# Mutating a minibinder against a Prevotella Spi domain protein

The target is the Spi protease inhibitor domain-containing protein from Prevotella sp. 885.

Target sequence: MVVSLFFRKFAAKIRLMQVSKKILNFVSENLGSAYSVSPIGEMDGDSCFSAYIKNEKTGFPVALVLDSNGKITDFEGFLALDVIASFKKN

Starting binder sequence: SDRLEAKKPAYEAADAAYAVIREKAPELSEEELRAALSELERLLEQIANGYPSQLEEYRQETIEFKKSIQ

A model of the two together, with the target as the first chain:
């Protein structure tokens, strides 16, 4: 019976959507609707994201860190650039 | 994120130095602009000496911009 495989895919999708929703709400409330968000990886077990103004080629992005307690912290400027750049290593 | 919070002061100093250049460069004399770029260069070097950092590209751009003003 393949019900367990379907349930695993469904549960994983729901958990991913819940993380995305929490980040998107934070961005909408604190940065604004002009920002687009992308996952970039994990740092010390915390989920990391970049936020940038759509179609804007200048300025600093924002780095977002979601910890295991559900707290979201944002970082700006050169620190945000450095955090984001750290996930581009091969 | 406590490690990132501890890093903030050094990076915020560099952000402030960059903002001075970005906002005031047209109004600065060549000597004032060179001094502002030297301060930004110093702060980016201080970050690189204190932490693993991917900001070398921006430090080099600062050095090259400084060379281009005469």
């Amino acid at each position: 019976m393949v019900v367990s495989l379907f349930f695993r895919k469904f549960a994983a999708k729901i958990r991913l959507m819940q993380v995305s929703k929490k980040i998107l709400n934070f961005v909408s409330e604190n940065l604004g609707s002009a920002y687009s968000v992308s996952p970039i990886g994990e740092m010390d077990g915390d989920s990391c994201f970049s936020a940038y103004i759509k179609n804007e080629k200048t300025g600093f992005p924002v780095a977002l860190v979601l910890d295991s307690n559900g707290k979201i912290t944002d970082f700006e400027g050169f620190l945000a650039l450095d955090v984001i750049a750290s996930f581009k290593k091969n | 994120s406590d490690r990132l919070e501890a890093k903030k002061p050094a990076y915020e100093a560099a952000d402030a130095a960059y903002a001075v250049i970005r906002e005031k460069a047209p109004e600065l004399s060549e000597e004032e602009l060179r001094a502002a770029l030297s301060e930004l260069e110093r702060l980016l070097e201080q970050i690189a000496n204190g932490y693993p950092s991917q900001l070398e590209e921006y430090r080099q751009e600062t050095i090259e911009f400084k060379k281009s003003i005469q």

Every structure and outcome here is a computed prediction, not a measurement.

## Round 1: L4Q + E5Q

In the starting binder, our initial template, Leu4 of helix 1 rests against target Met43, Phe75 and Val83, while Glu5 grazes target Thr73 and Phe75. Should this variant be considered a predicted downgrade?

Result: No, an upgrade, and it becomes the template. Gln4 keeps the target Val83 contact and hydrogen-bonds to target Asp82 and Ser86; Gln5 has no steady partner. The binder shifts, moving its Lys8 from target Phe75 to Leu79 and breaking its Arg3 salt bridge to target Asp44. Glutamine's amide may suit this partly polar patch, though neither mutation is tested alone.

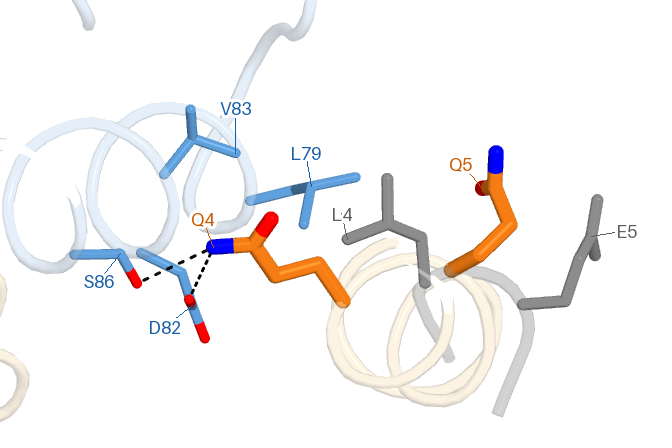
L4Q + E5Q, with old side chains gray, new ones orange, and target Leu79, Asp82, Val83 and Ser86 blue. These views use one predicted model apiece and draw its polar contacts as dashes; the text follows the consensus of the predictions, so the two can differ.

## Round 2: D2E + P52S

Binder Asp2 in helix 1 and Pro52 in helix 3 make no lasting target contact. Is the variant predicted to bind worse than the template?

Result: Yes, far worse, and the template stays. No reliable binding arrangement emerges. Contacts do not explain this, though proline's rigid ring may help set the start of helix 3.

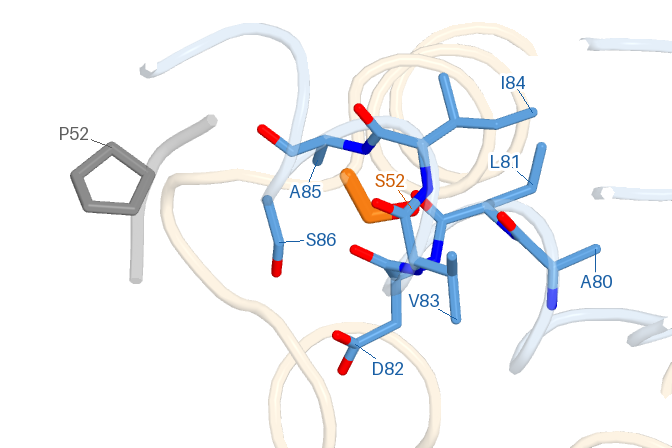
P52S, shown with target residues Ala80 through Ser86.

## Round 3: D15S + L40F + L44I + Q54I

Binder Asp15 in helix 1 touches target Gly77 and hydrogen-bonds to the target's Phe78 backbone. Binder Leu40 and Leu44 in helix 2 press against that phenylalanine. In helix 3, binder Gln54 hydrogen-bonds to target Asp82 and touches target Ala85. Are these mutations deleterious to predicted binding?

Result: Yes, severely, and they are dropped. The binder's placement becomes uncertain. Serine may be too short for the backbone bond, and the reshaped hydrophobic side chains may fit poorly.

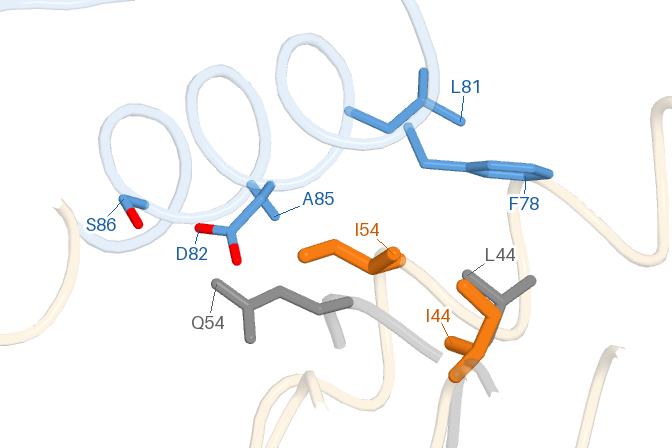
Q54I + L44I, with target Phe78, Leu81, Asp82, Ala85 and Ser86.

## Round 4: Y11F + E64A

Binder Tyr11 in helix 1 lies against target Phe78, Leu79 and Asp82, hydrogen-bonding to the aspartate. Binder Glu64 in helix 3 brushes target Lys57 and Thr58. Is the variant expected to bind more or less avidly?

Result: Far less avidly, the prediction suggests, so the template stands. No convincing complex forms. Phenylalanine lacks the hydroxyl that bonds to target Asp82, a plausible cause, although E64A may contribute.

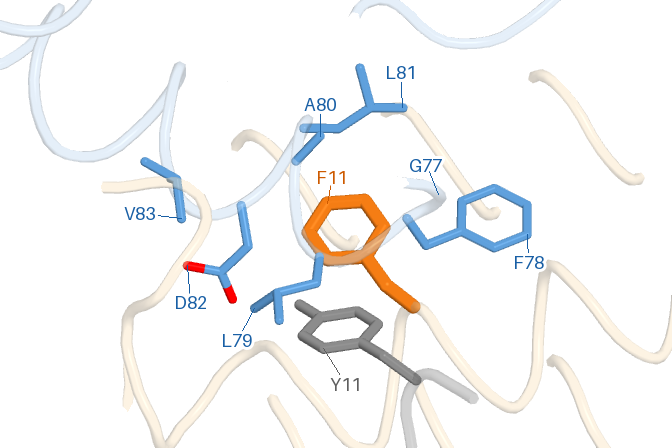
Y11F, with target residues Gly77 through Val83.

## Round 5: E41G + E45S + S53D

Binder Glu41 and Glu45 in helix 2 have no steady target partners, and Ser53 in helix 3 only skims target Ala85 and Lys89. Does the prediction make this variant a downgrade?

Result: No, an upgrade, and it is the new template. None of the new residues holds onto the target. The binder shifts, and its Asp15 and Gln54 lose contact with target Gly77 and Asp82, respectively. These contacts do not explain the gain.

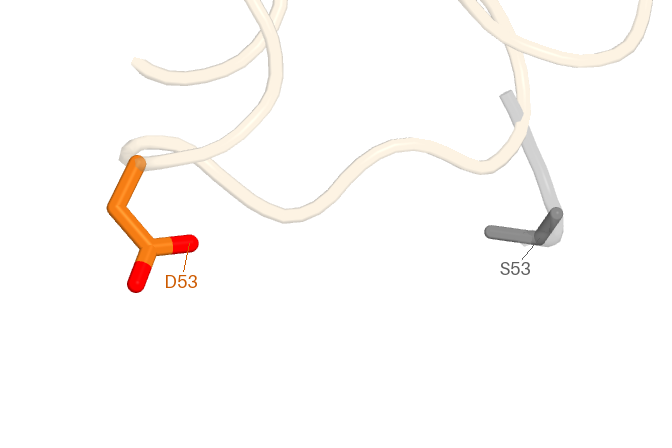
S53D, with no target residue near enough to draw.

## Round 6: Q4K + Y11W + D15Y + L44Q

Binder Gln4 touches target Val83, and Tyr11 spans target Phe78, Leu79 and Asp82. Binder Asp15 bonds to the backbone of target Phe78, which binder Leu44 also contacts. Is modelled binding worse than the template's?

Result: Yes, much worse, and the variant is discarded. It finds no dependable position. Larger rings at binder positions 11 and 15 may crowd the site and disrupt hydrogen bonds, while Gln44 makes a hydrophobic contact polar.

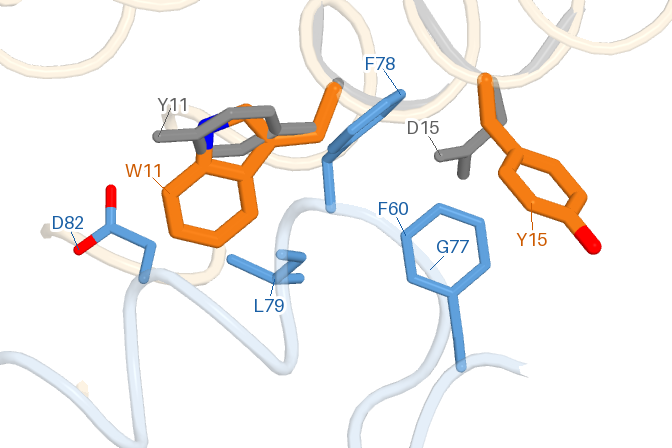
Y11W + D15Y, with target Phe60, Gly77, Phe78, Leu79 and Asp82.

## Round 7: K8V + L40F + L44V

Binder Lys8 in helix 1 leans on target Leu79, while the binder's Leu40 and Leu44 meet target Phe78. Is this combination predicted to be deleterious to binding?

Result: Yes, strongly, and the template is kept. The complex is too uncertain to assign contacts. All the replacements are hydrophobic, suggesting that side-chain shape and reach matter as well as oiliness.

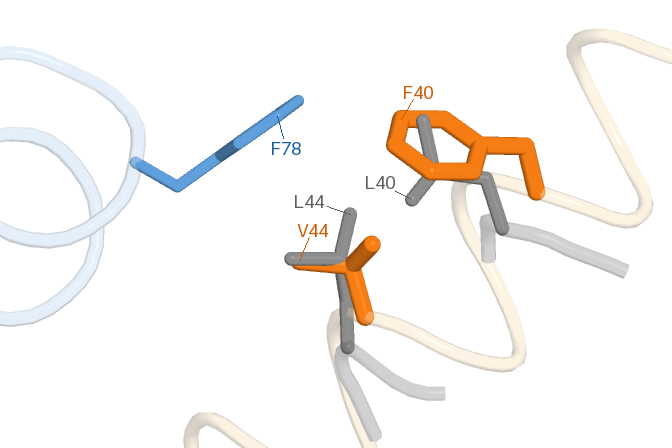
L40F + L44V, with target Phe78.

## Round 8: A36P + P52S

Neither binder Ala36 in helix 2 nor Pro52 in helix 3 steadily touches the target. After these mutations, is modelled binding more or less avid?

Result: Less avid, it seems, and neither is retained. Both positions remain out of contact, but the binder shifts. Its Ser1 gains target Val65 and Phe75, its Gln4 gains target Phe75, and its Leu40 and Leu44 leave target Phe78. Proline may distort helix 2, although P52S, shared with round 2, is also suspect.

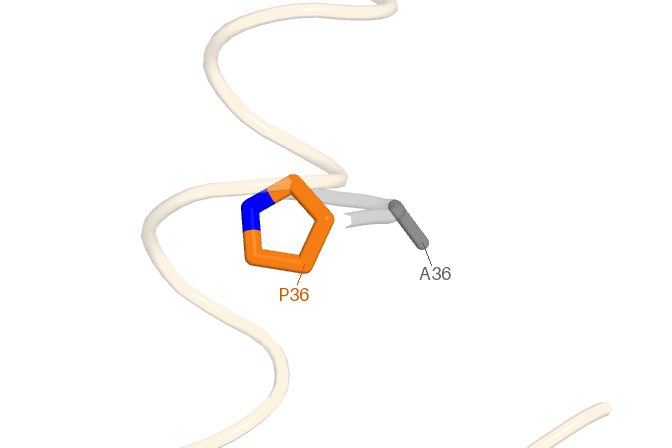
A36P, with no target residue within drawing range.

## Round 9: D2E + E12D + L37D + Y51R

Binder Asp2 and Glu12 in helix 1, Leu37 in helix 2 and Tyr51 in a loop all lack persistent target contacts. Should we expect a downgrade from the template?

Result: No, a predicted upgrade, which becomes the template. The replacements also lack such contacts, leaving the gain unexplained. D2E is evidently tolerated here, which points tentatively to P52S as the trouble in round 2.

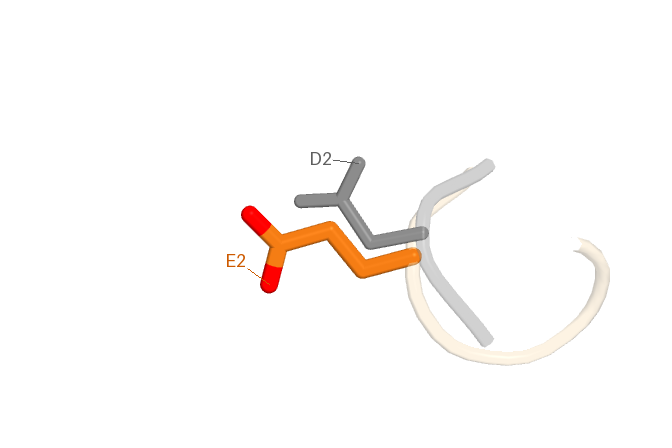
D2E, with no target residue close enough to show.

## Round 10: Q4R + Q5R + Y11N + A14L

Along binder helix 1, Gln4 touches target Val83 and hydrogen-bonds to target Ser86, and Gln5 now meets target Phe75. Binder Tyr11 covers target Phe78, Leu79 and Asp82, and binder Ala14 abuts target Phe78. Is the variant computed to bind worse?

Result: Yes, far worse, so it is set aside. No trustworthy interface appears. Asparagine probably cannot replace tyrosine's broad ring, and leucine may overfill alanine's space; the arginines could also contribute.

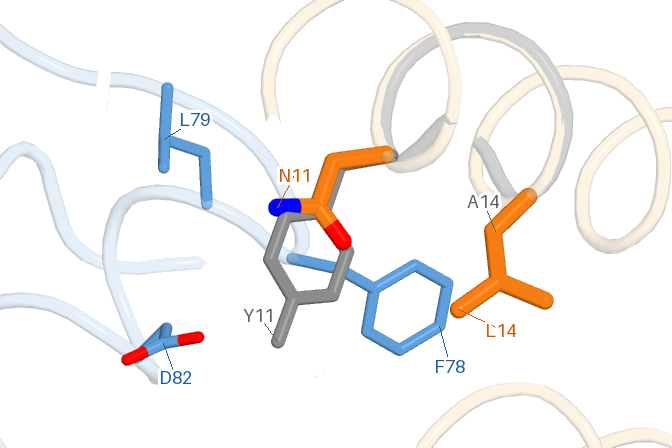
Y11N + A14L, with target Phe78, Leu79 and Asp82.

## Round 11: D15E + L44W

Binder Asp15 touches target Gly77 and bonds to the backbone of target Phe78, against which binder Leu44 sits. Is this pair deleterious to predicted binding?

Result: Yes, highly, and the template remains. The binder cannot be placed reliably. Glutamate keeps the charge but may overshoot the backbone bond, and tryptophan may be too bulky.

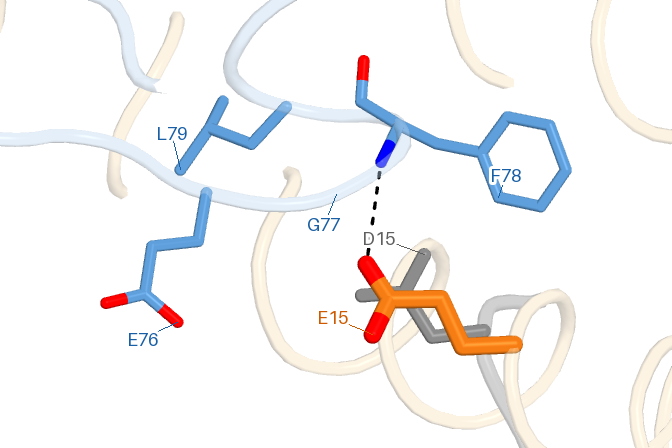
D15E, with target Glu76, Gly77, Phe78 and Leu79.

## Round 12: Q5P + D15Y

Binder Gln5 rests on target Phe75, and binder Asp15 engages target Gly77 and the Phe78 backbone. Should we expect more or less avid binding?

Result: Much less avid, by prediction, and both mutations are dropped. The binding geometry is unresolved. Proline may disturb helix 1, while tyrosine probably cannot reproduce aspartate's compact hydrogen bond.

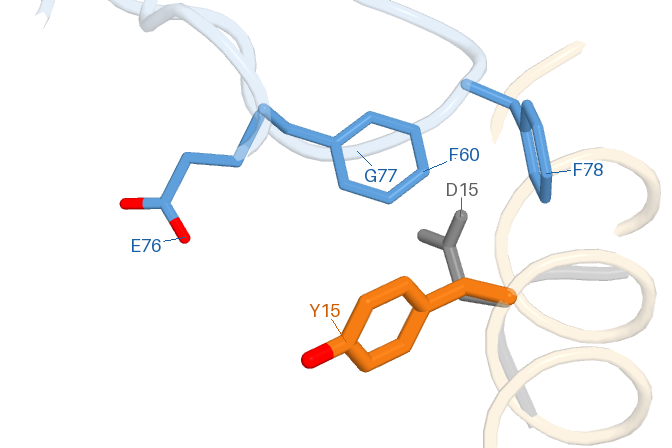
D15Y, with target Phe60, Glu76, Gly77 and Phe78.

## Round 13: K8H + L40P

Binder Lys8 contacts target Leu79, and binder Leu40 contacts target Phe78. Does this variant count as a predicted downgrade?

Result: Yes, a large one, leaving the template unchanged. No credible complex emerges. Proline likely disrupts helix 2 while removing leucine's packing, and histidine may lack lysine's reach.

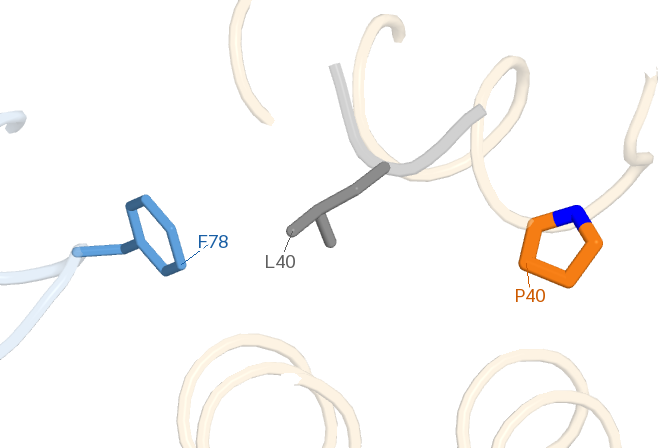
L40P, with target Phe78.

## Round 14: Y11N + A14I

Binder Tyr11 and Ala14 both touch target Phe78, and the tyrosine also engages target Leu79 and Asp82. Is predicted binding worse than the template's?

Result: Yes, far worse, and the pair is not kept. The interface is again uncertain. As in round 10, ring loss at binder position 11 accompanies added bulk at 14, so either could be responsible.

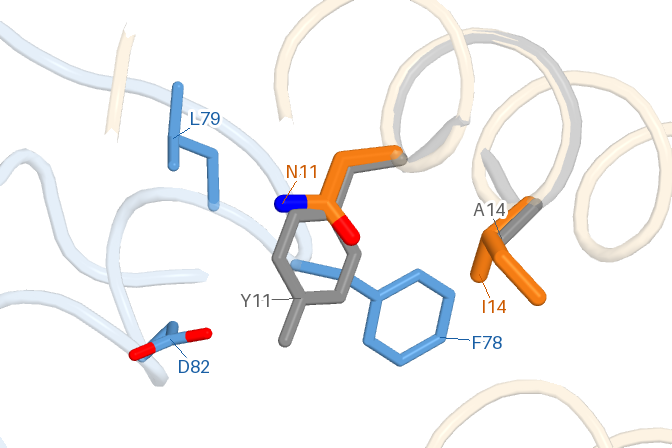
Y11N + A14I, with target Phe78, Leu79 and Asp82.

## Round 15: Y11K + A14G + L44Q

Binder Tyr11, Ala14 and Leu44 gather around target Phe78, with the tyrosine also bonding to target Asp82. Are these mutations expected to be deleterious to binding?

Result: Yes, very, and the template holds. No well-defined placement remains. Lysine could in principle pair with target Asp82, but the combination probably strips too much nonpolar surface from around target Phe78.

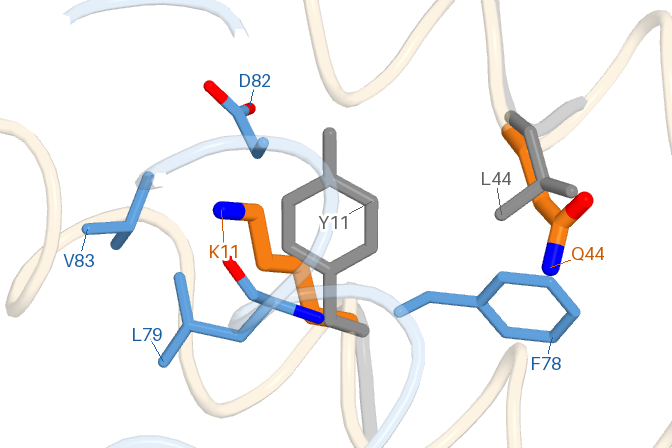
Y11K + L44Q, with target Phe78, Leu79, Asp82 and Val83.

## Round 16: K8Q + Y11L + L40V + L44M

Binder Lys8 and Tyr11 touch target Leu79. The tyrosine also bonds to target Asp82 and joins binder Leu40 and Leu44 against target Phe78. Does the modelled variant bind more or less avidly?

Result: Far less avidly, according to the prediction, and it is discarded. Its contacts cannot be assigned with confidence. Binder positions 11, 40 and 44 stay hydrophobic, so altered shapes and the missing hydroxyl are plausible causes, alongside K8Q.

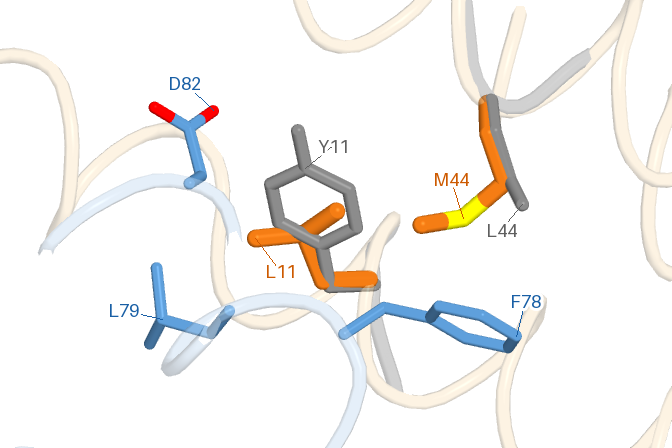
Y11L + L44M, with target Phe78, Leu79 and Asp82.

## What the predictions favor

The best design is the round 9 template, carrying L4Q + E5Q, E41G + E45S + S53D and D2E + E12D + L37D + Y51R. It is predicted to be far better than the start, with a confidently modelled interface.

Final sequence: SERQQAKKPAYDAADAAYAVIREKAPELSEEELRAADSELGRLLSQIANGRPDQLEEYRQETIEFKKSIQ

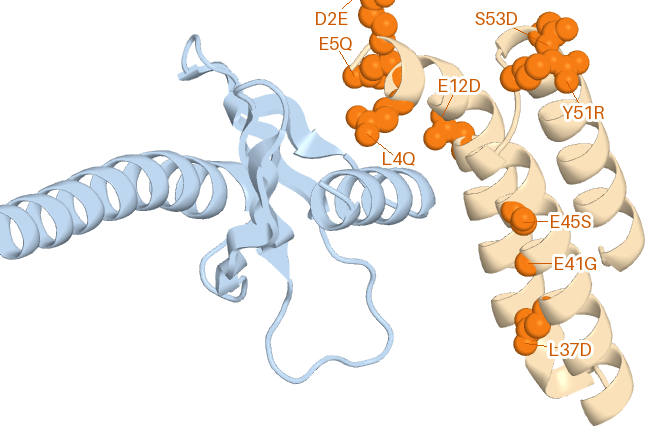
The whole final complex, with the target pale blue, the binder pale orange and side chains that differ from the start as orange spheres.

The predictions favor a close-fitting pocket around target Phe78, built from the binder's aromatic Tyr11 and Tyr18, small Ala14, and aliphatic Leu40 and Leu44. Binder Tyr18, never mutated, also reaches target Phe60. Polar contacts border this pocket: the binder's short, acidic Asp15 bonds to the target's Phe78 backbone, while target Asp82 takes a hydrogen bond from binder Tyr11 and a salt bridge from binder Lys7. Nearby, binder Lys8 lies on target Leu79, binder Gln5 on target Phe75, and binder Gln4 meets target Val83 and Ser86.

The predictions disfavor variants that replace binder Tyr11, Ala14, Asp15, Leu40 or Leu44, even conservatively, as well as those that put proline within helices or remove binder Pro52. Because mutations always come in groups, individual blame remains an inference. The favored designs preserve the pocket and vary its edges or positions away from the target.